# Designing an antibody Fv against a DUF3892 protein

The target was a DUF3892 domain-containing protein from Microbacteriaceae, possibly one domain of a longer chain.

Target sequence: MADYAVTGVTKDDDGDIVEVCGPWGKVSLVTAVQLLRIGSTFYVPLKNNRRADITEVRGTNRPYLRTNWDGTTKNNLEELDPC

Starting Fv: VH: QVQLQQSDAELVKPGASVKISCKASGYSITDLFTHWAKQKPEQGLEWIGYIFAFLGSTKYNEKFKGKATLTADKSSSTAYMQLNSLTSEDSAVYFCKRSPEGHWGQGTTLTVSS VL: DIQMTQSPASLSVSVGETVTITCRASENIYSRLAWYQQKQGKSPQLLVYATDHLADGVPSRFSGSGSGTQYSLKINSLQSEDFGSYYCQHYYGSSSTFGGGTRLEIK

Predicted complex (target, then binder):
């Protein structure tokens, strides 16, 4: 089970994340969700060797990804530069 | 312990082809990217491309399109790089690397000589 | 393609010294930079990814920094096992390029 560092995102015209990328390569949102479901992990590297883990959120239309569900911290994915 | 074993050194003539293997021992490469790099003696590293076995998808450095072909066999946990139409410029050590893990194979020395 | 200019090409230093190696990208790579160490006759090993994130098992005497087009690897209090070659690599966009390397030799 791989542990993917995410350093960039691709957004569609609506601002929704459709791809994630890192030093390993690039995958679509659909593929990232598939990998999460089989036990792989994704994270955003943070300063001081910390990390923000990425989870699947099963929305009404389609699943999406975020780094924090509880609303007390920004979604670190949204702040990443483009792939 | 994870091992990433590459095939043995090759000595071949110009114009030939070679297929270098990169086998993961102890687990699957299905959810891993396998990257390949070239290093000529006393020179730096060049990125060749990767294959993602989960989708069978590849990405190539433009310099190596037509020269290198990347494939993978999920059932044997083995990635392959085929190099075609070999010339002396292809003589180098070739590495595979599993990503995101960061482990590298031991290198395969290719010598293209008359 | 984005060119990576690495300096110095070689450096002769003593154990215990602090060393800084730099890489300059020809355009913004948005901190998508990794550092590798390669001992003679061996495979490269990942030291740093995402500019400043240490790979597992890498000693804290190594650190990375930078942004935009300018990046550095710093080695505090050099140990004898730190001699060898060092490479930066960008992984921004559709390609990847390594710097020319820095050979770190014992004085």
């Amino acid at each position: 089970m791989a542990d993917y560092a995410v350093t960039g995102v691709t957004k569609d015209d609506d601002g929704d994340i459709v791809e994630v990328c890192g030093p390993w390569g690039k995958v679509s949102l659909v593929t990232a969700v598939q990998l999460l479901r089989i036990g792989s992990t994704f994270y955003v590297p943070l300063k001081n060797n910390r990390r923000a883990d990425i989870t699947e959120v099963r929305g009404t239309n389609r699943p999406y990804l975020r780094t924090n569900w509880d609303g007390t911290t920004k979604n670190n994915l949204e702040e990443l530069d483009p792939c | 312990q994870v091992q990433l074993q590459q095939s043995d050194a090759e000595l071949v003539k110009p114009g030939a082809s070679v297929k270098i293997s990169c086998k993961a021992s102890g687990y699957s490469i299905t959810d891993l990217f396998t990257h390949w790099a070239k290093q000529k003696p006393e020179q730096g590293l060049e990125w060749i491309g990767y294959i993602f076995a989960f989708l069978g998808s590849t990405k190539y450095n433009e310099k190596f399109k037509g020269k290198a072909t990347l494939t993978a066999d999920k059932s044997s946990s083995t990635a392959y790089m085929q190099l075609n139409s070999l010339t002396s410029e292809d003589s180098a050590v070739y590495f595979c690397k599993r990503s995101p893990e960061g482990h590298w194979g031991q290198g395969t020395t290719l010598t293209v000589s008359s | 393609d984005i060119q990576m200019t690495q300096s110095p090409a070689s450096l002769s230093v003593s154990v215990g010294e602090t060393v800084t190696i730099t890489c300059r990208a020809s355009e913004n790579i948005y901190s998508r930079l990794a550092w590798y160490q390669q001992k003679q006759g061996k495979s490269p090993q990942l030291l740093v990814y995402a500019t400043d994130h240490l790979a597992d098992g890498v000693p804290s005497r190594f650190s990375g920094s930078g942004s935009g087009t300018q990046y550095s690897l710093k080695i505090n209090s050099l140990q004898s096992e730190d001699f060898g070659s060092y490479y930066c690599q960008h992984y921004y966009g559709s390609s990847s390029t390594f710097g020319g390397g820095t050979r770190l030799e014992i004085k």

The target site comprised a strand-and-loop surface around Tyr4, Thr7, Trp24, Val27 and Pro45, a helix bearing Thr31, Gln34, Leu35 and Ile38, and both ends of the chain. Numbering runs sequentially along each chain, without an antibody scheme. All structures and effects on binding were computed, not measured.

## Step 1: Light-chain Tyr92→Phe

Light-chain Tyr92, in CDR-L3, only grazed target Pro82 and Cys83. The Fv carrying Tyr92→Phe matched the starting design in predicted binding and was not kept. Phenylalanine brushed the same residues, suggesting that the hydroxyl contributed little.

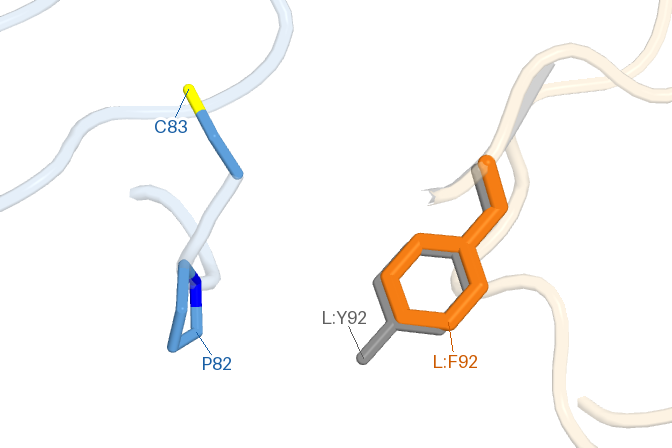
Light-chain Tyr92→Phe beside target Pro82 and Cys83, with the old side chain gray, the new one orange and target residues blue. Here and below, any dashes link polar atoms that lie close in one sampled model; the text follows the consensus of the predictions, so the two can differ.

## Step 2: Light-chain Tyr49→Met

Light-chain Tyr49, a framework residue, lay against target Ala5 and Pro45 and hydrogen-bonded to Tyr43. Predicted binding with Tyr49→Met roughly held, and tyrosine stayed. Methionine touched all three residues, so nonpolar contact may have compensated for the lost bond.

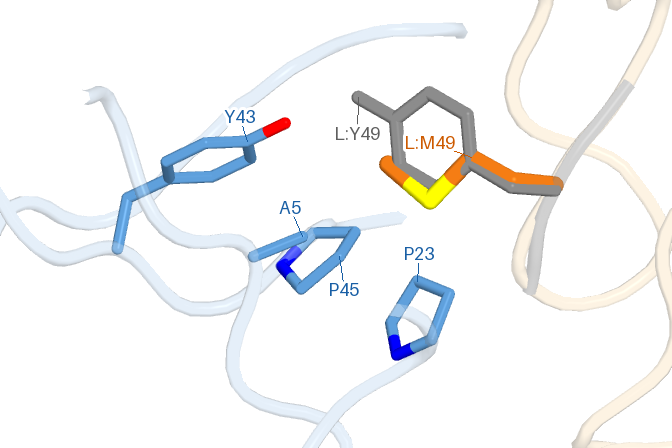
Light-chain Tyr49→Met with target Ala5, Pro23, Tyr43 and Pro45.

## Step 3: Heavy-chain Tyr50→Phe/Ser99→Gly

Heavy-chain Tyr50 in CDR-H2 rested on target Gly25, and heavy-chain Ser99 in CDR-H3 on target Trp24. With Tyr50→Phe/Ser99→Gly, modelled binding went down sharply. The Fv could not be placed reliably on the target. Losing either hydroxyl, or loosening the loop with glycine, might have been responsible, but the substitutions were not tested separately.

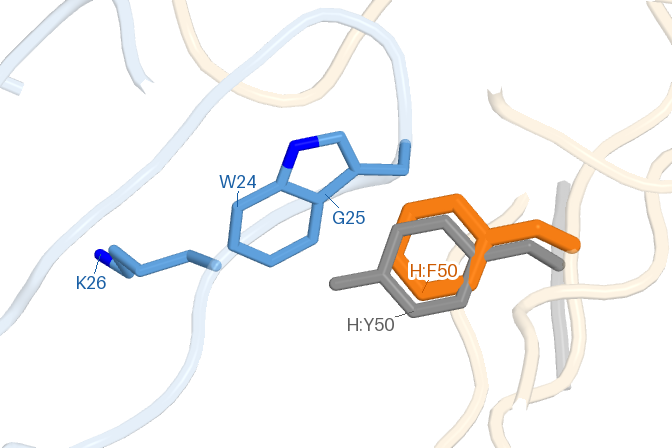
Heavy-chain Tyr50→Phe with target Trp24, Gly25 and Lys26.

## Step 4: Light-chain Ser31→Arg

Light-chain Ser31, in CDR-L1, made no consistent contact with the target. Incorporating Ser31→Arg boosted predicted affinity, and this variant became the current lead. Arginine found no stable partner either, so the contacts did not explain the gain. Longer-range attraction to target Asp81 was one possibility.

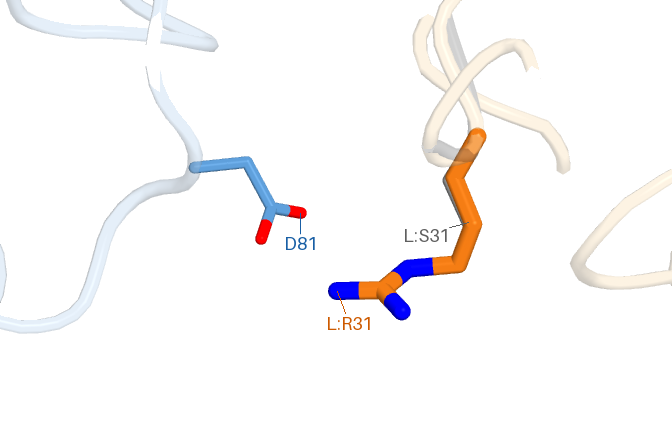
Light-chain Ser31→Arg with target Asp81.

## Step 5: Heavy-chain Asp31→Gly

Heavy-chain Asp31, in CDR-H1, touched target Ala2 and hydrogen-bonded to its backbone and to Ser40, while its own backbone bonded to target Tyr4. Computed affinity following Asp31→Gly was about level with the current lead, which was retained. Only the Tyr4 bond survived, and heavy-chain Phe52 shifted from target Leu35 to Thr31. The aspartate's bonds apparently added little, perhaps because water served as well.

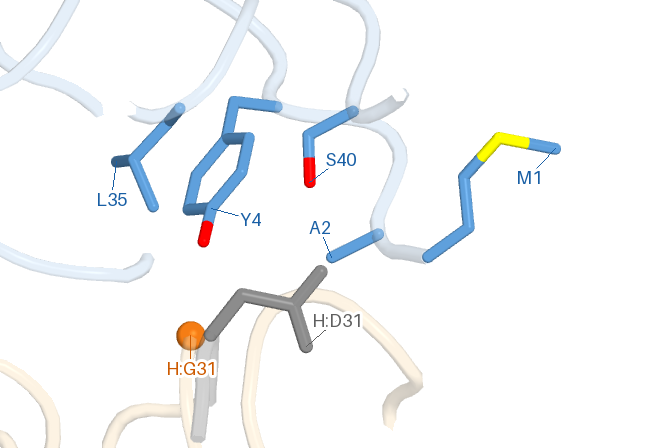
Heavy-chain Asp31→Gly with target Ala2, Tyr4 and Ser40.

## Step 6: Heavy-chain His35→Asn/Phe54→Arg

Heavy-chain His35 in CDR-H1 hydrogen-bonded to the backbone of target Trp24, while heavy-chain Phe54 in CDR-H2 covered target Thr31, Gln34 and Leu35. The Fv carrying His35→Asn/Phe54→Arg fell far short of the current lead in predicted binding.

Asparagine scarcely reached Trp24, and arginine only skimmed target Ile38. Heavy-chain Asp31 also lost its bonds to target Ala2 and Ser40, although some contacts formed elsewhere. Either the shorter side chain or the charge beside a largely nonpolar helix face could have caused the drop.

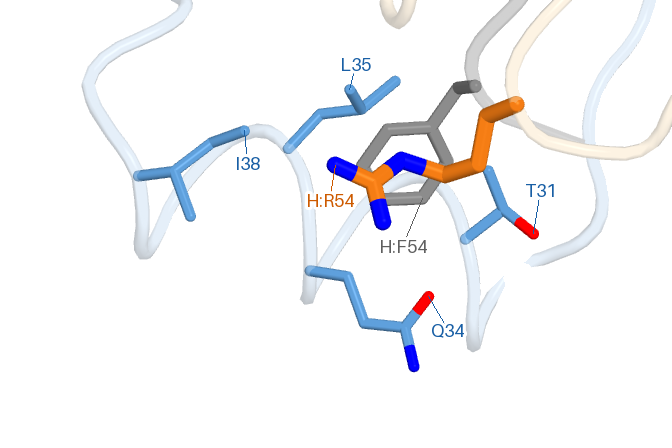
Heavy-chain Phe54→Arg with target Thr31, Gln34, Leu35 and Ile38.

## Step 7: Heavy-chain Phe33→Leu

Heavy-chain Phe33, in CDR-H1, nestled among target Tyr4, Trp24, Gly25 and Val27. Predicted binding with Phe33→Leu worsened greatly, and no trustworthy model of the complex emerged. Since leucine is also hydrophobic, this patch probably needed the size and flat shape of the ring.

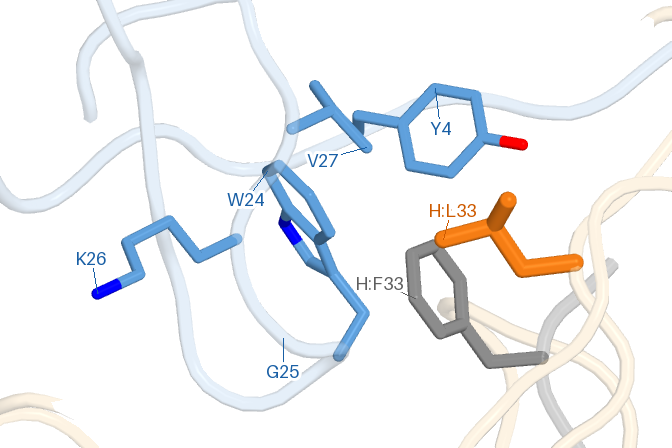
Heavy-chain Phe33→Leu with target Tyr4, Trp24, Gly25 and Val27.

## Step 8: Light-chain His53→Gln

Light-chain His53, in CDR-L2, leaned on target Pro45 and Asn49. With His53→Gln, modelled binding went down steeply. Glutamine kept only Pro45, and the backbone of light-chain Leu54 lost its bond to target Asn49. Light-chain Arg32 also traded close contact with target Thr7 for Asp81. The histidine ring may have fitted against the proline better than a flexible amide could.

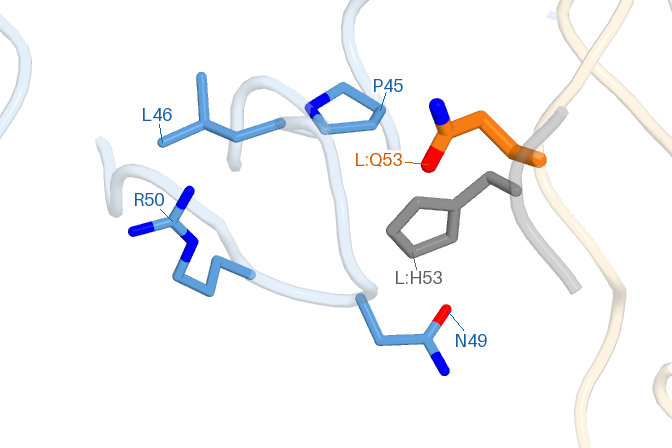
Light-chain His53→Gln with target Pro45, Leu46, Asn49 and Arg50.

## Step 9: Heavy-chain Phe52→Ser/Pro100→Ile

Heavy-chain Phe52 in CDR-H2 bridged target Val27 and Leu35, and heavy-chain Pro100 in CDR-H3 met target Ala2, Asp3, Tyr4 and Trp24. Incorporating Phe52→Ser/Pro100→Ile greatly reduced predicted affinity and left the binding geometry uncertain. The pair removed both an aromatic surface and a backbone restraint, and either might have mattered.

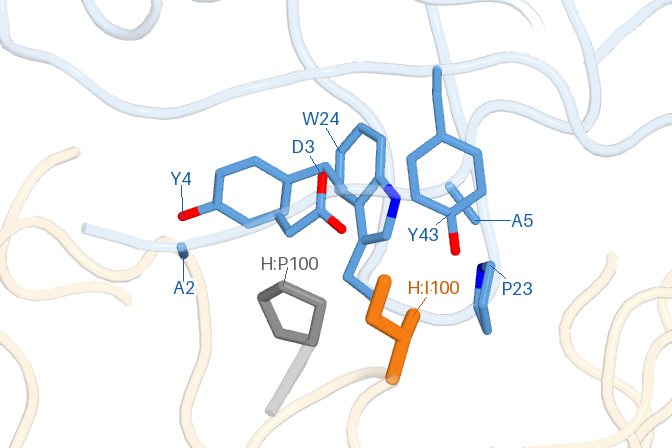
Heavy-chain Pro100→Ile with target Ala2, Asp3, Tyr4 and Trp24.

## Step 10: Heavy-chain Asp31→Asn/light-chain Arg32→Phe

Heavy-chain Asp31 bonded to target Ala2, Tyr4 and Ser40. Light-chain Arg32, in CDR-L1, hydrogen-bonded to the target backbone at Thr7, Asp81 and Pro82. Following Asp31→Asn/Arg32→Phe, computed affinity was roughly maintained, and the current lead stood.

Asparagine kept the backbone bond to Tyr4 and touched target Leu35, while phenylalanine lay against target Thr7, Gly8 and Cys21. These contacts may have offset the lost hydrogen bonds.

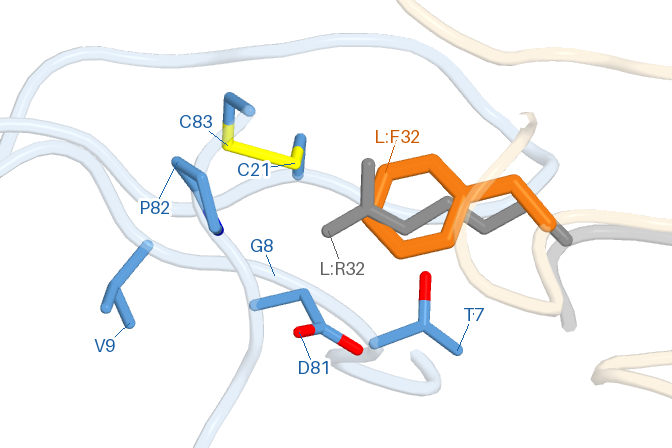
Light-chain Arg32→Phe with target Thr7, Gly8, Cys21, Asp81 and Pro82.

## Step 11: Heavy-chain Asp31→Met/light-chain Arg32→Gln

The same charged residues, which bonded mainly near the two ends of the target chain, were replaced again. The Fv carrying Asp31→Met/Arg32→Gln outperformed the current lead in predicted binding and took its place.

Methionine kept the Tyr4 bond and reached Leu35 and Ile38 on the target helix. Glutamine hydrogen-bonded to both the backbone and side chain of target Thr7. Light-chain Arg31 now formed a salt bridge with target Asp81, while bonds to target Tyr43 and Asn49 disappeared. Better hydrophobic coverage and polar pairing plausibly outweighed those losses, though neither substitution could be credited alone.

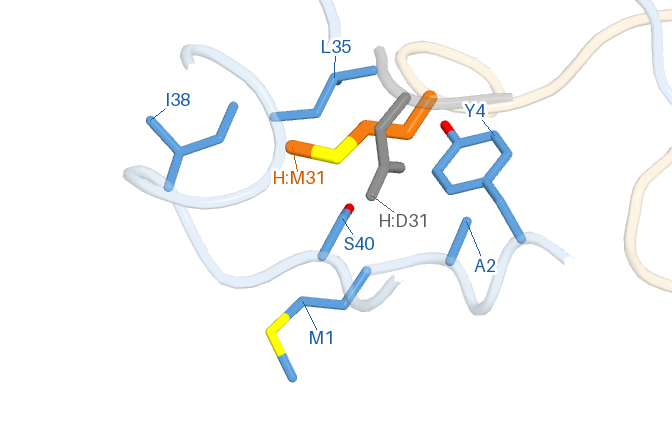
Heavy-chain Asp31→Met with target Tyr4, Leu35, Ile38 and Ser40.

## Step 12: Heavy-chain Phe52→Ala

Heavy-chain Phe52 still spanned target Val27 and Leu35. Predicted binding with Phe52→Ala worsened. Alanine made no lasting contact, and heavy-chain Tyr50 came away from target Gly25. A methyl group was probably too small to cover the hydrophobic surface between strand and helix.

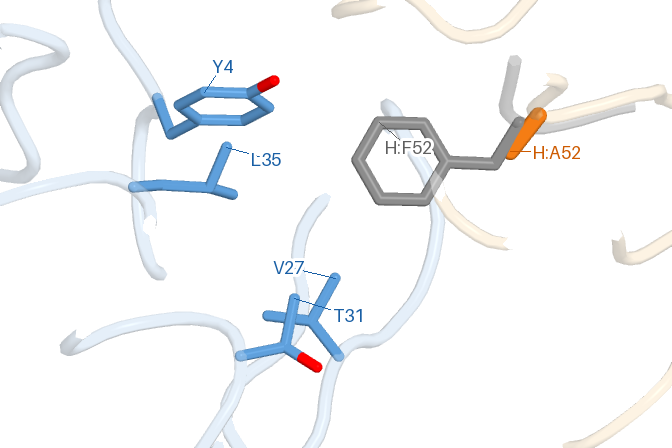
Heavy-chain Phe52→Ala with target Tyr4, Val27, Thr31 and Leu35.

## Step 13: Heavy-chain Leu32→Tyr/light-chain Tyr92→Phe

Heavy-chain Leu32, in CDR-H1, grazed target Ala2, and light-chain Tyr92 by now rested on target Cys83. With Leu32→Tyr/Tyr92→Phe, modelled binding went up, and both substitutions entered the current lead.

The new tyrosine pressed against Ala2 and hydrogen-bonded to the backbone of target Met1. Phenylalanine contacted target Pro82 and Cys83, while heavy-chain Met31 lost touch with target Leu35. The neutral result of step 1 hinted that the new tyrosine mattered more, but that comparison used a different background.

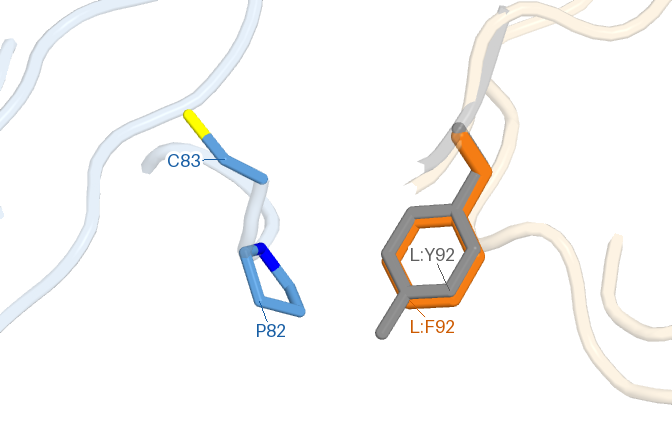
Light-chain Tyr92→Phe with target Pro82 and Cys83.

## Step 14: Heavy-chain Pro100→Val

Heavy-chain Pro100 sat against target Asp3, Tyr4 and Trp24. Incorporating Pro100→Val sharply reduced predicted affinity. Valine instead touched target Pro23, with a hydrogen bond between their backbones. Heavy-chain Tyr32, Phe33 and His35 lost their respective interactions with target Met1, Tyr4 and Trp24. Proline probably held a loop shape that also let CDR-H1 settle onto the target.

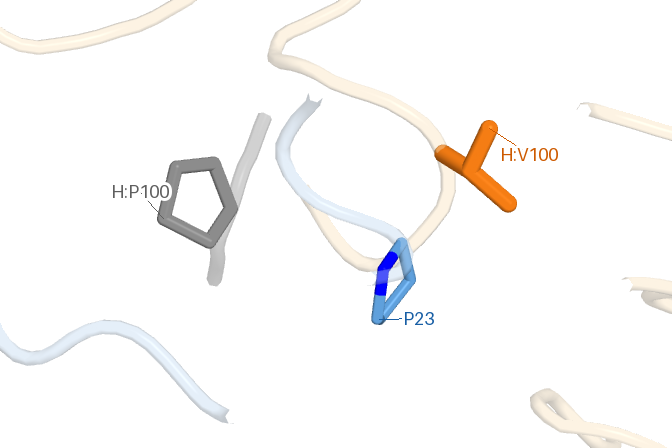
Heavy-chain Pro100→Val with target Pro23, the old binder superimposed on the new pose.

## Step 15: Heavy-chain Leu55→Phe/light-chain Tyr49→Ser

Heavy-chain Leu55, in CDR-H2, touched target Thr31, and light-chain Tyr49 now covered target Thr7, Pro23 and Pro45. Following Leu55→Phe/Tyr49→Ser, computed affinity decreased greatly relative to the current lead.

Phenylalanine still met Thr31, though heavy-chain Phe54 no longer did. Serine made no consistent contact, light-chain Ala50 left target Thr7, and light-chain His53 lost its bond to the backbone of target Pro45. Lost bulk at position 49 was a plausible cause, since methionine had been tolerated, but crowding at position 55 could not be excluded.

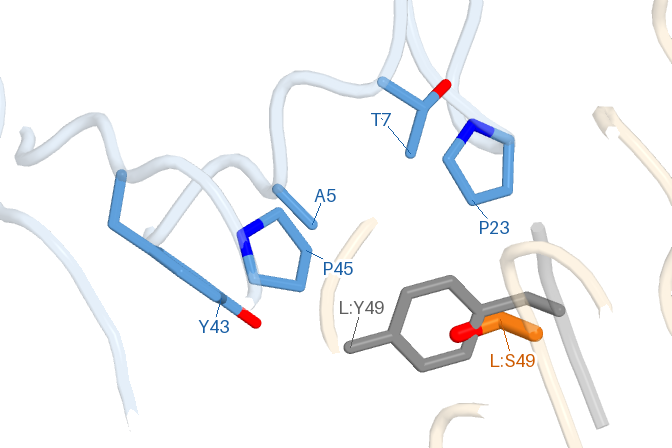
Light-chain Tyr49→Ser with target Thr7, Pro23 and Pro45.

## The final design

The best design came from step 13. It carried heavy-chain Asp31→Met/Leu32→Tyr and light-chain Ser31→Arg/Arg32→Gln/Tyr92→Phe. It was predicted to bind far better than the start, with a confidently modelled interface.

Final Fv: VH: QVQLQQSDAELVKPGASVKISCKASGYSITMYFTHWAKQKPEQGLEWIGYIFAFLGSTKYNEKFKGKATLTADKSSSTAYMQLNSLTSEDSAVYFCKRSPEGHWGQGTTLTVSS VL: DIQMTQSPASLSVSVGETVTITCRASENIYRQLAWYQQKQGKSPQLLVYATDHLADGVPSRFSGSGSGTQYSLKINSLQSEDFGSYYCQHYFGSSSTFGGGTRLEIK

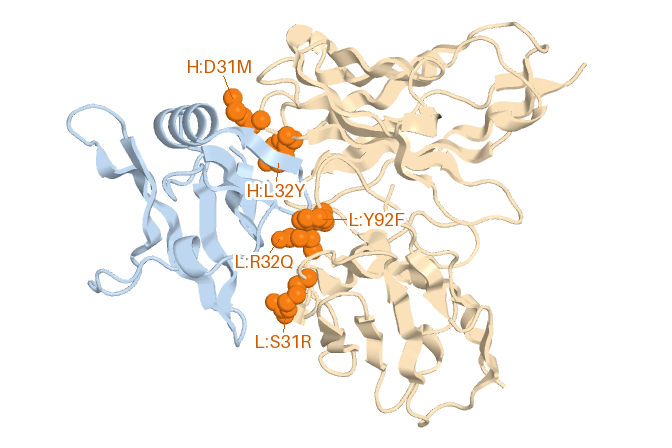
The final complex, with the target pale blue, the binder pale orange and side chains that differ from the start as orange spheres.

## What the predictions favored

The predictions favored a heavy-chain core of rings: Phe33 and Pro100 against target Tyr4 and Trp24, and Phe52 across target Val27 and Leu35. Light-chain His53 beside target Pro45 was also preferred. Single substitutions at these four positions all lowered predicted binding. Paired substitutions gave less direct support for keeping heavy-chain His35, Tyr50, Phe54 and Ser99, and a bulky residue at light-chain 49.

Predicted gains came around that core, mostly in pairs. On the heavy chain, they involved a long nonpolar residue at 31 facing the target helix and a tyrosine at 32 reaching the target's N-terminus. On the light chain, they involved a positive charge at 31 near target Asp81, an amide at 32 for target Thr7, and phenylalanine at 92 by the target's C-terminus. Several peripheral hydrogen bonds were exchangeable, but the predictions argued against shrinking the core aromatics, replacing the CDR-H3 proline or, more tentatively, putting a charge against the helix face.